A glutamate in a short loop, set between a proline and a histidine, is the landmark of this site on the HTH marR-type domain-containing protein from Gordonia. The rest of the site is largely helical and mixes charged side chains with hydrophobic ones.

Target sequence: MTADDDRRPAAWRLFIENSVRVQTAVDERLRASNDMTLSDYHVLLLLSEAPEHQMRMRSLADRMVFSASRLTYQIGALGKRGWVCREPVPGDGRGAFACLTDAGFDAFSAAARQHSRDVDELFFAGLTPDDGSALETVLTRLAAHLDSTHLDTPTSIPSEEQP

The starting design is an 83-residue minibinder: QSEEERFLERKKEFARRFLRKLKKLFPDSDGSSPFFGYFLSRIIDRAMKYIRKLIKYVEEKGDTKNLPFFQEILRELEELRRQ

Predicted complex (target, then binder):
């Protein structure tokens, strides 16, 4: 394979630059329309997908790929908005749950509608269905590769599972 | 009131509230995007997975009182999923 035959370096530049452009644009739209950041949205999404809308703080930090302190700060900010609360883990004095409130679910649901329209406009409108299939194939392979390189991907058992 | 009864009552109350809120997301929302449909499907699929675990738990305990409640929740989630 010659240097001209391997398109991965060019694809890497396009991936990095355009992923930043899309994420930045989505973040600006969420701030303007729903008064939340993309990171706020992602926390609310993960909680909405969790059993009973709650996750251990450690598990949530792992899923966000955040340090514990960064997550603690963000949960505090979301708490001031009334969207998330912290609850102690029974029998674990060091642990806490992050819990999605009713107001948080409502804010998340409204943001999800707007976010979906923004993603349609900013990302899907520039692609064909065949492009979507190709992206899914490639990104699934990338995800599997990243999982095998010991990135901080959550492997913890959900709180409702028993030993 | 036993710990198991309190456990199941909390699950039932959450399920009622969640289903009510989820149904509000399905009112005729005009040109809803395909990505929003994907998002809803994902939320519903995860809820169904959790409810199926609760149904299995209740069946293994022989709890005929609570089983119909969770079965009805699952049925309603399946109906929403088909929309």
């Amino acid at each position: 394979m010659t240097a001209d035959d391997d398109r991965r370096p060019a694809a890497w530049r396009l991936f990095i630059e355009n992923s930043v452009r899309v994420q930045t644009a989505v973040d600006e739209r969420l701030r303007a329309s729903n008064d939340m950041t993309l990171s706020d949205y992602h926390v609310l999404l993960l909680l909405s997908e969790a059993p009973e809308h709650q996750m251990r703080m450690r598990s949530l930090a792992d899923r966000m790929v955040f340090s514990a302190s960064r997550l603690t700060y963000q949960i505090g900010a979301l708490g001031k908005r009334g969207w998330v609360c912290r609850e102690p883990v029974p029998g674990d004095g060091r642990g806490a749950f992050a819990c999605l409130t009713d107001a948080g679910f409502d804010a998340f649901s409204a943001a999800a509608r707007q976010h979906s329209r923004d993603v349609d406009e900013l990302f899907f409108a520039g692609l064909t269905p065949d492009d979507g299939s190709a992206l899914e194939t490639v990104l699934t392979r990338l995800a599997a590769h990243l999982d095998s390189t010991h990135l901080d991907t959550p492997t913890s058992i959900p709180s409702e599972e028993q030993p | 009131q036993s710990e198991e009864e309190r456990f199941l009552e909390r699950k039932k109350e959450f399920a009622r509230r969640f289903l009510r809120k989820l149904k509000k997301l399905f009112p005729d929302s005009d040109g809803s995007s395909p990505f929003f449909g994907y998002f809803l499907s994902r939320i519903i699929d995860r809820a169904m997975k959790y409810i199926r675990k609760l149904i299995k738990y209740v069946e293994e305990k022989g709890d005929t009182k609570n089983l119909p409640f969770f079965q009805e929740i699952l049925r309603e989630l399946e109906e929403l999923r088909r929309q």

The binder's first helix runs from that glutamate, the target's E52, past H53, D102 and F105 to S109. Its second helix reaches from the target's F124 across A112 and L45 to E49, and returns to E52. Each variant is compared with the working design, the best one up to that point. All structures and outcomes come from computer prediction, with no assay behind them.

## Variant 1: F18R

The binder's F18, in the first helix, rests against the target's H53 and F105. Replacing it with arginine is predicted to be neutral, and the starting design stays. R18 gives up that packing and hydrogen bonds to the backbone of the target's S48, while the binder's K21 and F36 lose some contact. The gain and losses may cancel, or the ring may contribute little.

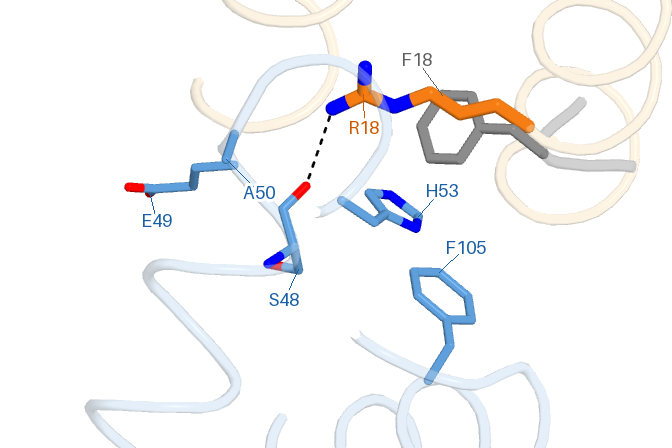
F18R near the target's S48, H53 and F105, with the old side chain gray, the new one orange and target residues blue. Dashes in these pictures mark polar contacts in a single prediction; the text counts only contacts that most of the models share.

## Variant 2: F35S

Near the start of the second helix, the binder's F35 lies against the target's S116, V119 and F124. Serine here is predicted to stabilize the complex, and it enters the working design. S35 keeps those neighbors and adds side-chain and backbone hydrogen bonds to the target's D120, while the binder's P34 now meets F124. A small polar residue probably lets this end of the helix settle closer and satisfy the carboxylate.

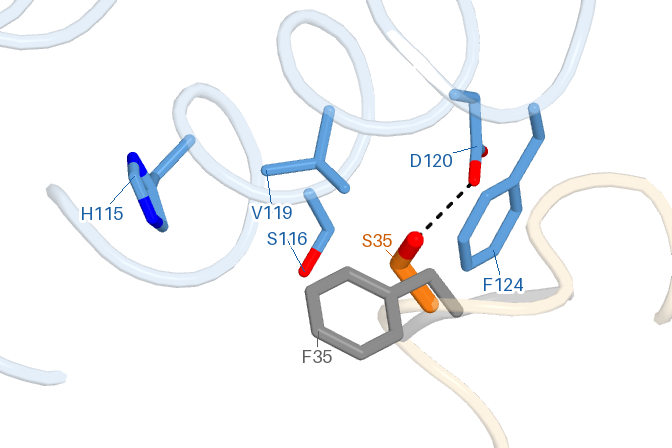
F35S with the target's S116, V119, D120 and F124.

## Variant 3: E9M, K21Q and F36Y

In the binder's first helix, E9 has no lasting target contact, while K21 touches the target's D102 and F105 and forms a salt bridge with D106. F36, in the second helix, covers the target's A112, R113 and S116, with a backbone hydrogen bond to S116. Together the substitutions are predicted to be beneficial, and all three are carried forward.

M9 also stays clear of the target. Q21 remains on F105 and trades the salt bridge for a hydrogen bond to D102. Y36 covers the same patch without the backbone bond, and the binder's I43 leaves the target's E49. An amide and a phenol plausibly suit these partly polar surfaces, but the credit cannot be divided.

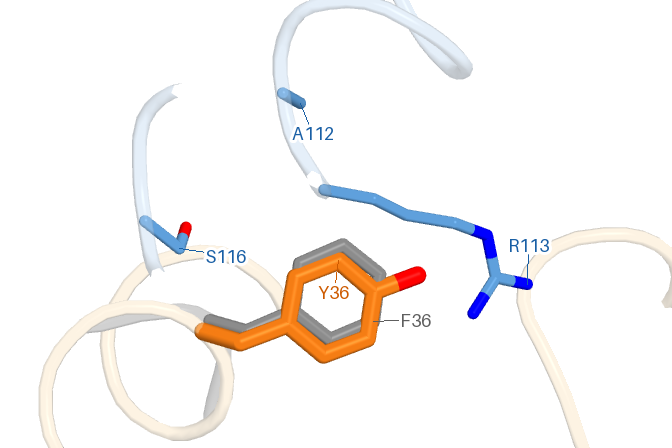
F36Y against the target's A112, R113 and S116.

## Variant 4: D28A

The binder's D28 sits in the loop after the first helix, without a consistent target partner. Alanine is predicted to be tolerated, with no gain, so aspartate stays. A28 finds no partner either, which suggests that this charge matters little to the interface.

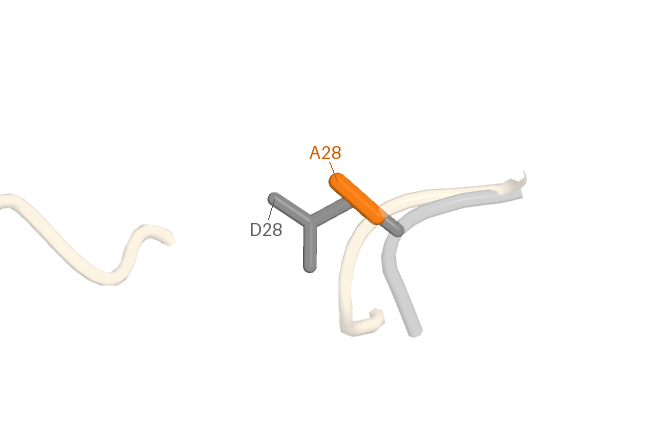
D28A, with no target residue near enough to draw.

## Variant 5: P34L

P34 lies at the start of the binder's second helix and leans on the target's F124. The change to leucine is predicted to be neutral and is not kept. L34 meets the same ring, so the extra hydrophobic bulk apparently finds nothing more to bury.

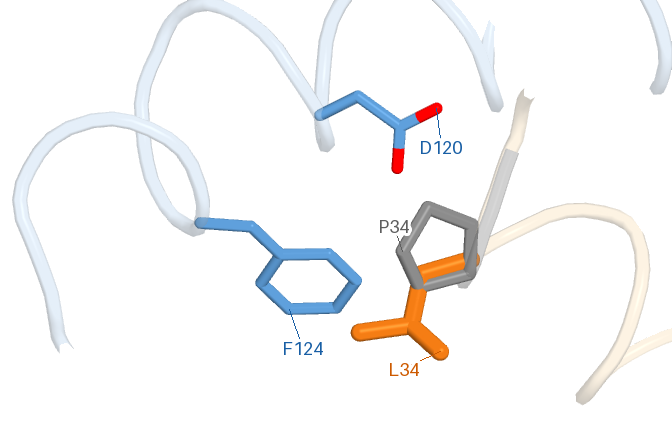
P34L beside the target's D120 and F124.

## Variant 6: Q21M, F26Y and S33A

The binder's Q21 hydrogen bonds to the target's D102 and touches F105. In the loop, F26 has no regular target contact, and S33 hydrogen bonds to the target's D120. This combination is predicted to be strongly deleterious, and it is discarded.

M21 lies against the target's H53 and F105, Y26 stays unengaged, and A33 only grazes D120. Contacts shift elsewhere too: the binder's K24 gains a salt bridge to the target's D106, while F18 and R42 lose packing. Neither methionine nor alanine can replace the side-chain hydrogen bonds to the aspartates, a likely cause, though no substitution is tested alone.

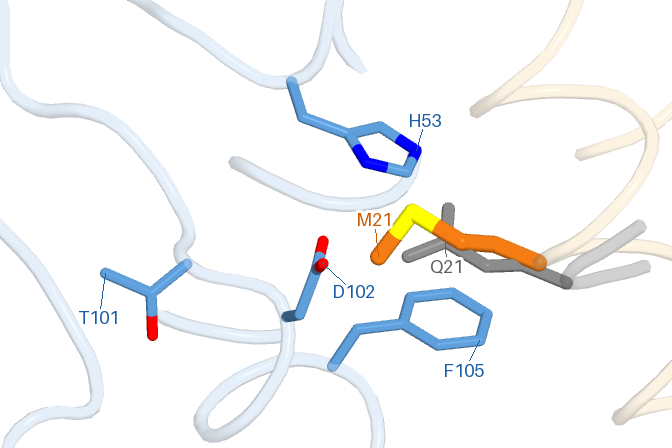
Q21M among the target's H53, D102 and F105.

## Variant 7: Y50F

Further along the second helix, the binder's Y50 sits against the target's P51 and E52 and hydrogen bonds to E52. Removing its hydroxyl is predicted to be neutral, and tyrosine remains. F50 loses the hydrogen bond but keeps the packing, so any contribution from this position probably comes from the ring.

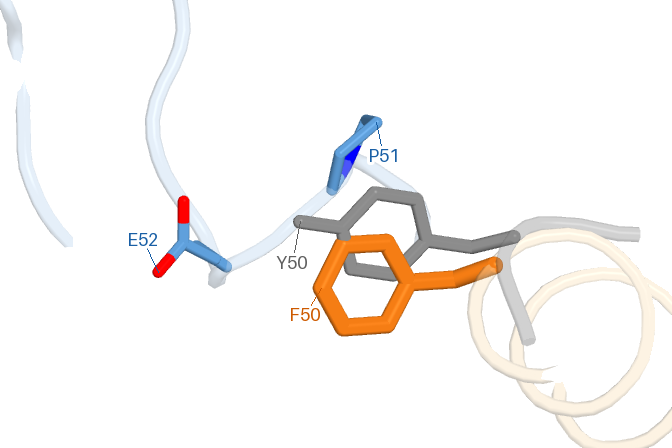
Y50F against the target's P51 and E52.

## Variant 8: S29F

S29 is another binder loop residue with no persistent hold on the target. Phenylalanine is predicted to be tolerated but no better, leaving the working design unchanged. F29 does not engage the target either, and presumably has no surface to settle on.

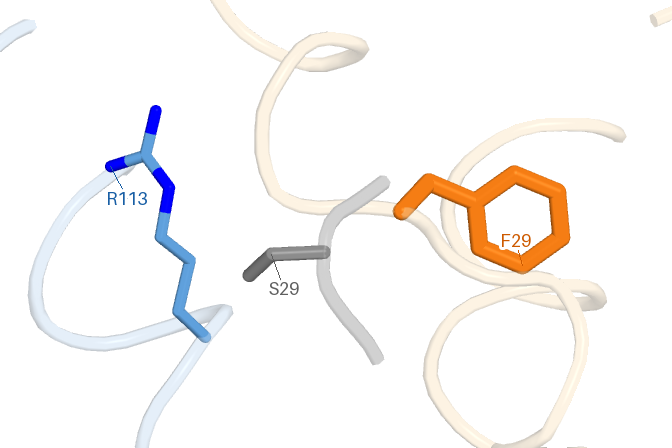
S29F with the target's R113.

## Variant 9: L25F, P34K and Y50V

L25, at the end of the binder's first helix, touches the target's S109 and makes a backbone hydrogen bond to R113. The binder's P34 rests on the target's F124, and Y50 engages P51 and E52. The three substitutions are predicted to destabilize the complex severely, and none is retained.

F25 stays on S109 but loses the bond to R113. K34 still meets F124 and adds a backbone hydrogen bond to the target's D120. V50 no longer holds the target's loop, probably because it is too short. Either that loss or the bulk at position 25 could be responsible, and the lysine cannot be excluded.

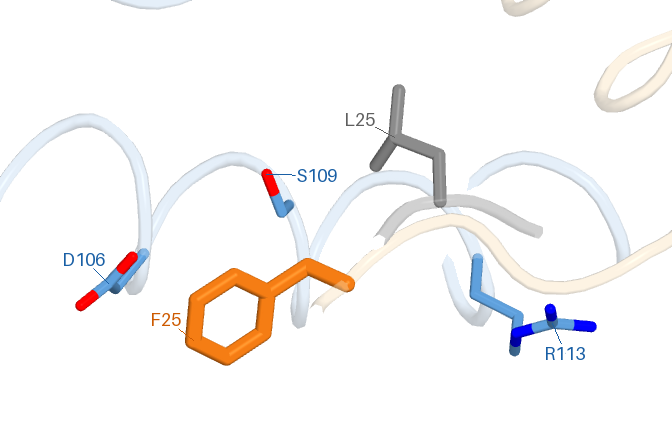
L25F near the target's D106, S109 and R113.

## Variant 10: R46M

In the second helix, the binder's R46 lies along the target's E49 and hydrogen bonds to its backbone. Methionine is predicted to be neutral, so arginine is retained. M46 preserves the packing without the hydrogen bond, suggesting that a long side chain serves here with or without a charge.

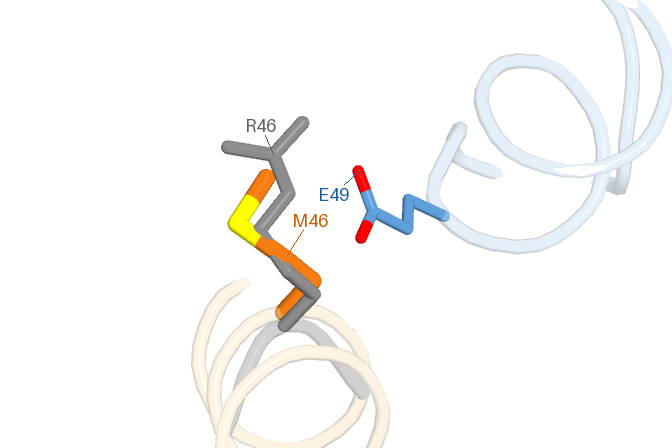
R46M alongside the target's E49.

## Variant 11: F18L

The binder's F18 still sits against the target's H53 and F105. Leucine is predicted to be advantageous and joins the working design. L18 only brushes H53, so the contacts do not explain the improvement. Since arginine was also tolerated, the ring seems dispensable, and a smaller hydrophobic residue may let the first helix seat more comfortably.

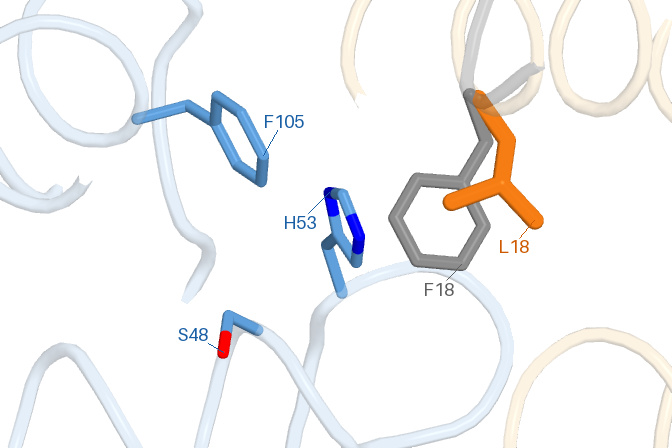
F18L with the target's S48, H53 and F105.

## Variant 12: K11P

K11, in the binder's first helix, lies against the target's E52 and forms a salt bridge with it. Proline is predicted to be damaging, and lysine stays. P11 scarcely reaches E52, although the binder's R10 takes up a salt bridge in its place. That evidently does not compensate, perhaps because the packing is lost and proline, lacking an amide hydrogen, also disturbs the helix.

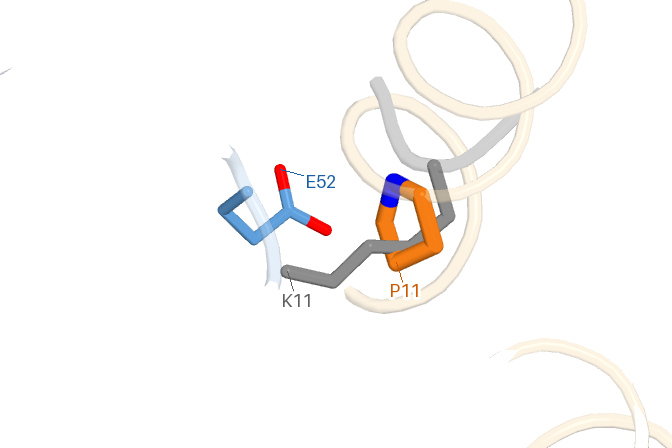
K11P beside the target's E52.

## Variant 13: R17K, D28A and F39M

The binder's R17 forms a salt bridge from the first helix to the target's D102, and D28 just skims the target's R113. F39, in the second helix, nestles among the target's L45, F108 and A112. The set is predicted to be neutral and is not adopted.

K17 keeps the salt bridge, A28 remains peripheral, and M39 occupies the same hydrophobic patch. Around them, the binder's Q21 and K24 lose hydrogen bonds, I43 shifts from the target's S48 to F108, and R46 nears the like-charged target residue R63. Conserving charge at 17 and hydrophobicity at 39 probably preserves what matters, though opposing effects could be hidden.

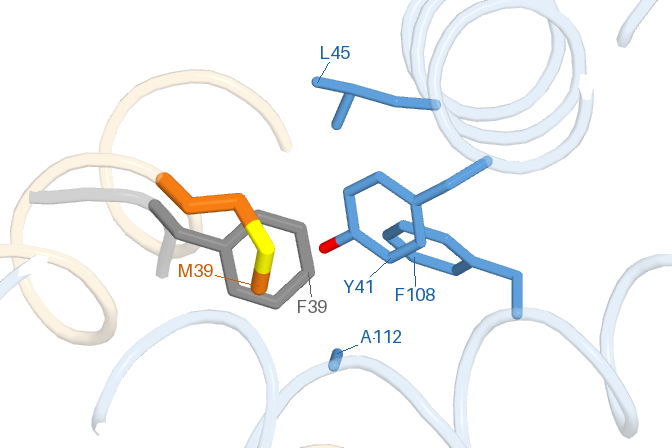
F39M among the target's L45, F108 and A112.

## Variant 14: F14W, L25F and F26G

In the first helix, the binder's F14 rests on the target's E52 and H53, and L25 contacts S109 and R113. The binder's F26 is at the fringe of R113. These substitutions are predicted to be highly damaging, so the working design stands.

W14 keeps E52 but loses H53. F25 retains its contacts and adds the target's D106, while G26 stays marginal. The binder's K24 and I43 lose contact with the target's R113 and S48, respectively. Larger rings may displace the helix, and glycine may loosen the loop. L25F appears in both this variant and variant 9, which makes it suspect without proving it harmful.

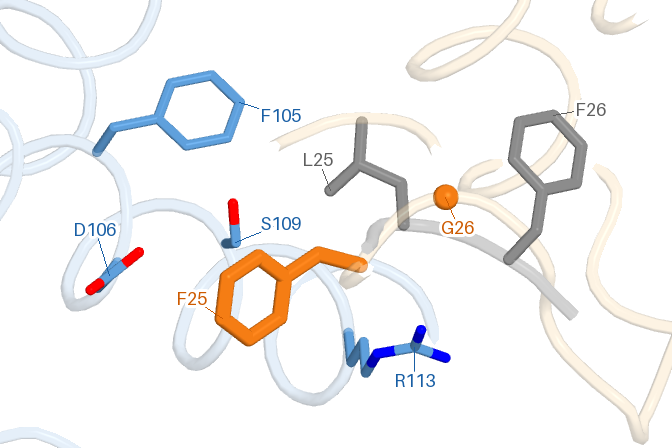
L25F and F26G near the target's F105, D106, S109 and R113.

## Variant 15: P34L

The binder's P34, still on the target's F124, becomes leucine again, now with L18 present. Once more the substitution is predicted to be neutral, and proline stays. L34 touches the same ring, reinforcing the impression that either nonpolar residue will do.

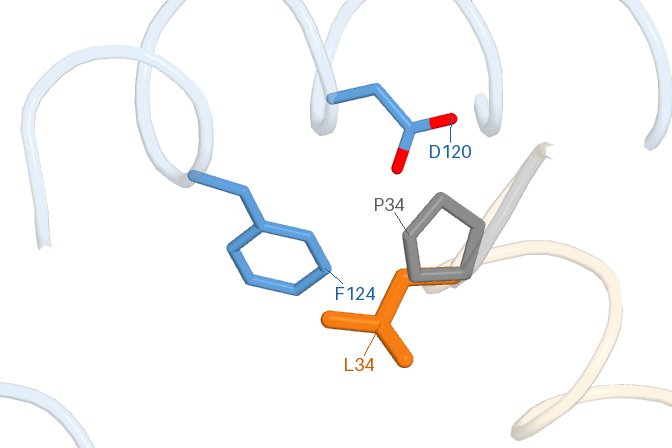
P34L next to the target's D120 and F124.

## Variant 16: D63N

The binder's D63 lies in a loop and has no stable target contact. Asparagine is predicted to be tolerated without benefit and is not carried forward. N63 is likewise unengaged, so the charge is probably too remote to matter.

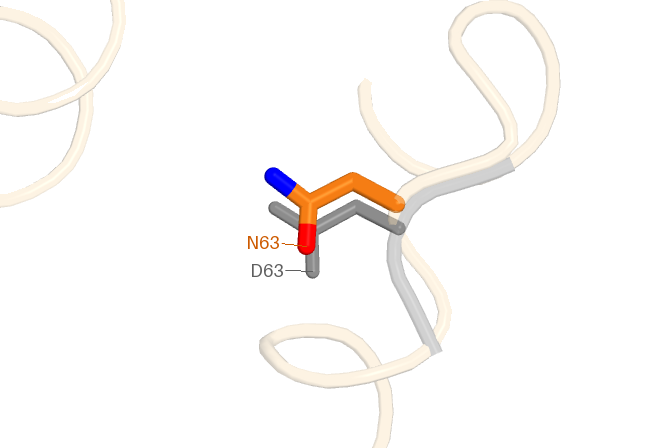
D63N, with no target residue close enough to show.

## The final design

The best design is variant 11, carrying E9M, F18L, K21Q, F35S and F36Y. It is predicted to be far better than the start, with a confidently modelled interface.

Final sequence: QSEEERFLMRKKEFARRLLRQLKKLFPDSDGSSPSYGYFLSRIIDRAMKYIRKLIKYVEEKGDTKNLPFFQEILRELEELRRQ

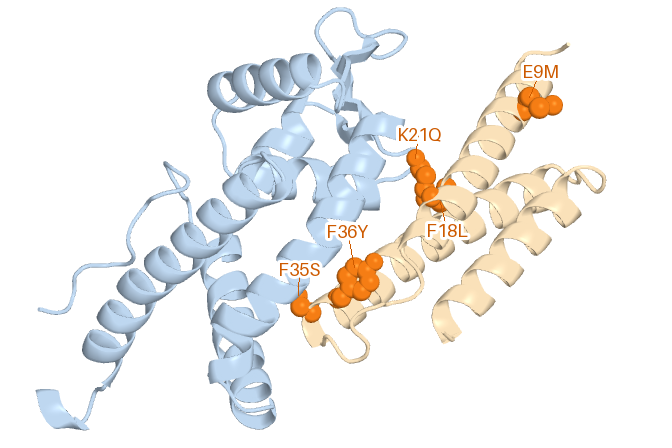
The final complex, with the target pale blue, the binder pale orange and the changed side chains as orange spheres.

## What this target wants

The predictions favor polar partners for the target's acidic residues. The binder's K11 pairs with E52, a basic residue at 17 with D102, K24 with D106 and R42 with E49. Glutamine at binder position 21 hydrogen bonds to D102, and serines at 33 and 35 engage D120, with S35 the best-supported polar gain.

Between these, the predictions favor fitted packing over added bulk. The binder places phenylalanine at 14 on the target's E52 and H53, leucine at 25 on S109, tyrosine at 36 over A112 and R113, a hydrophobic residue at 39 among L45, F108 and A112, and an aromatic ring at 50 on P51. Binder position 18 does best with leucine, while 28, 29, 34, 46 and 63 tolerate the single substitutions tried.

The predictions argue against proline at binder position 11. More tentatively, because these changes came in groups, they disfavor removing the hydrogen-bonding groups at 21 and 33, enlarging 14 or 25, putting glycine at 26 and shortening 50.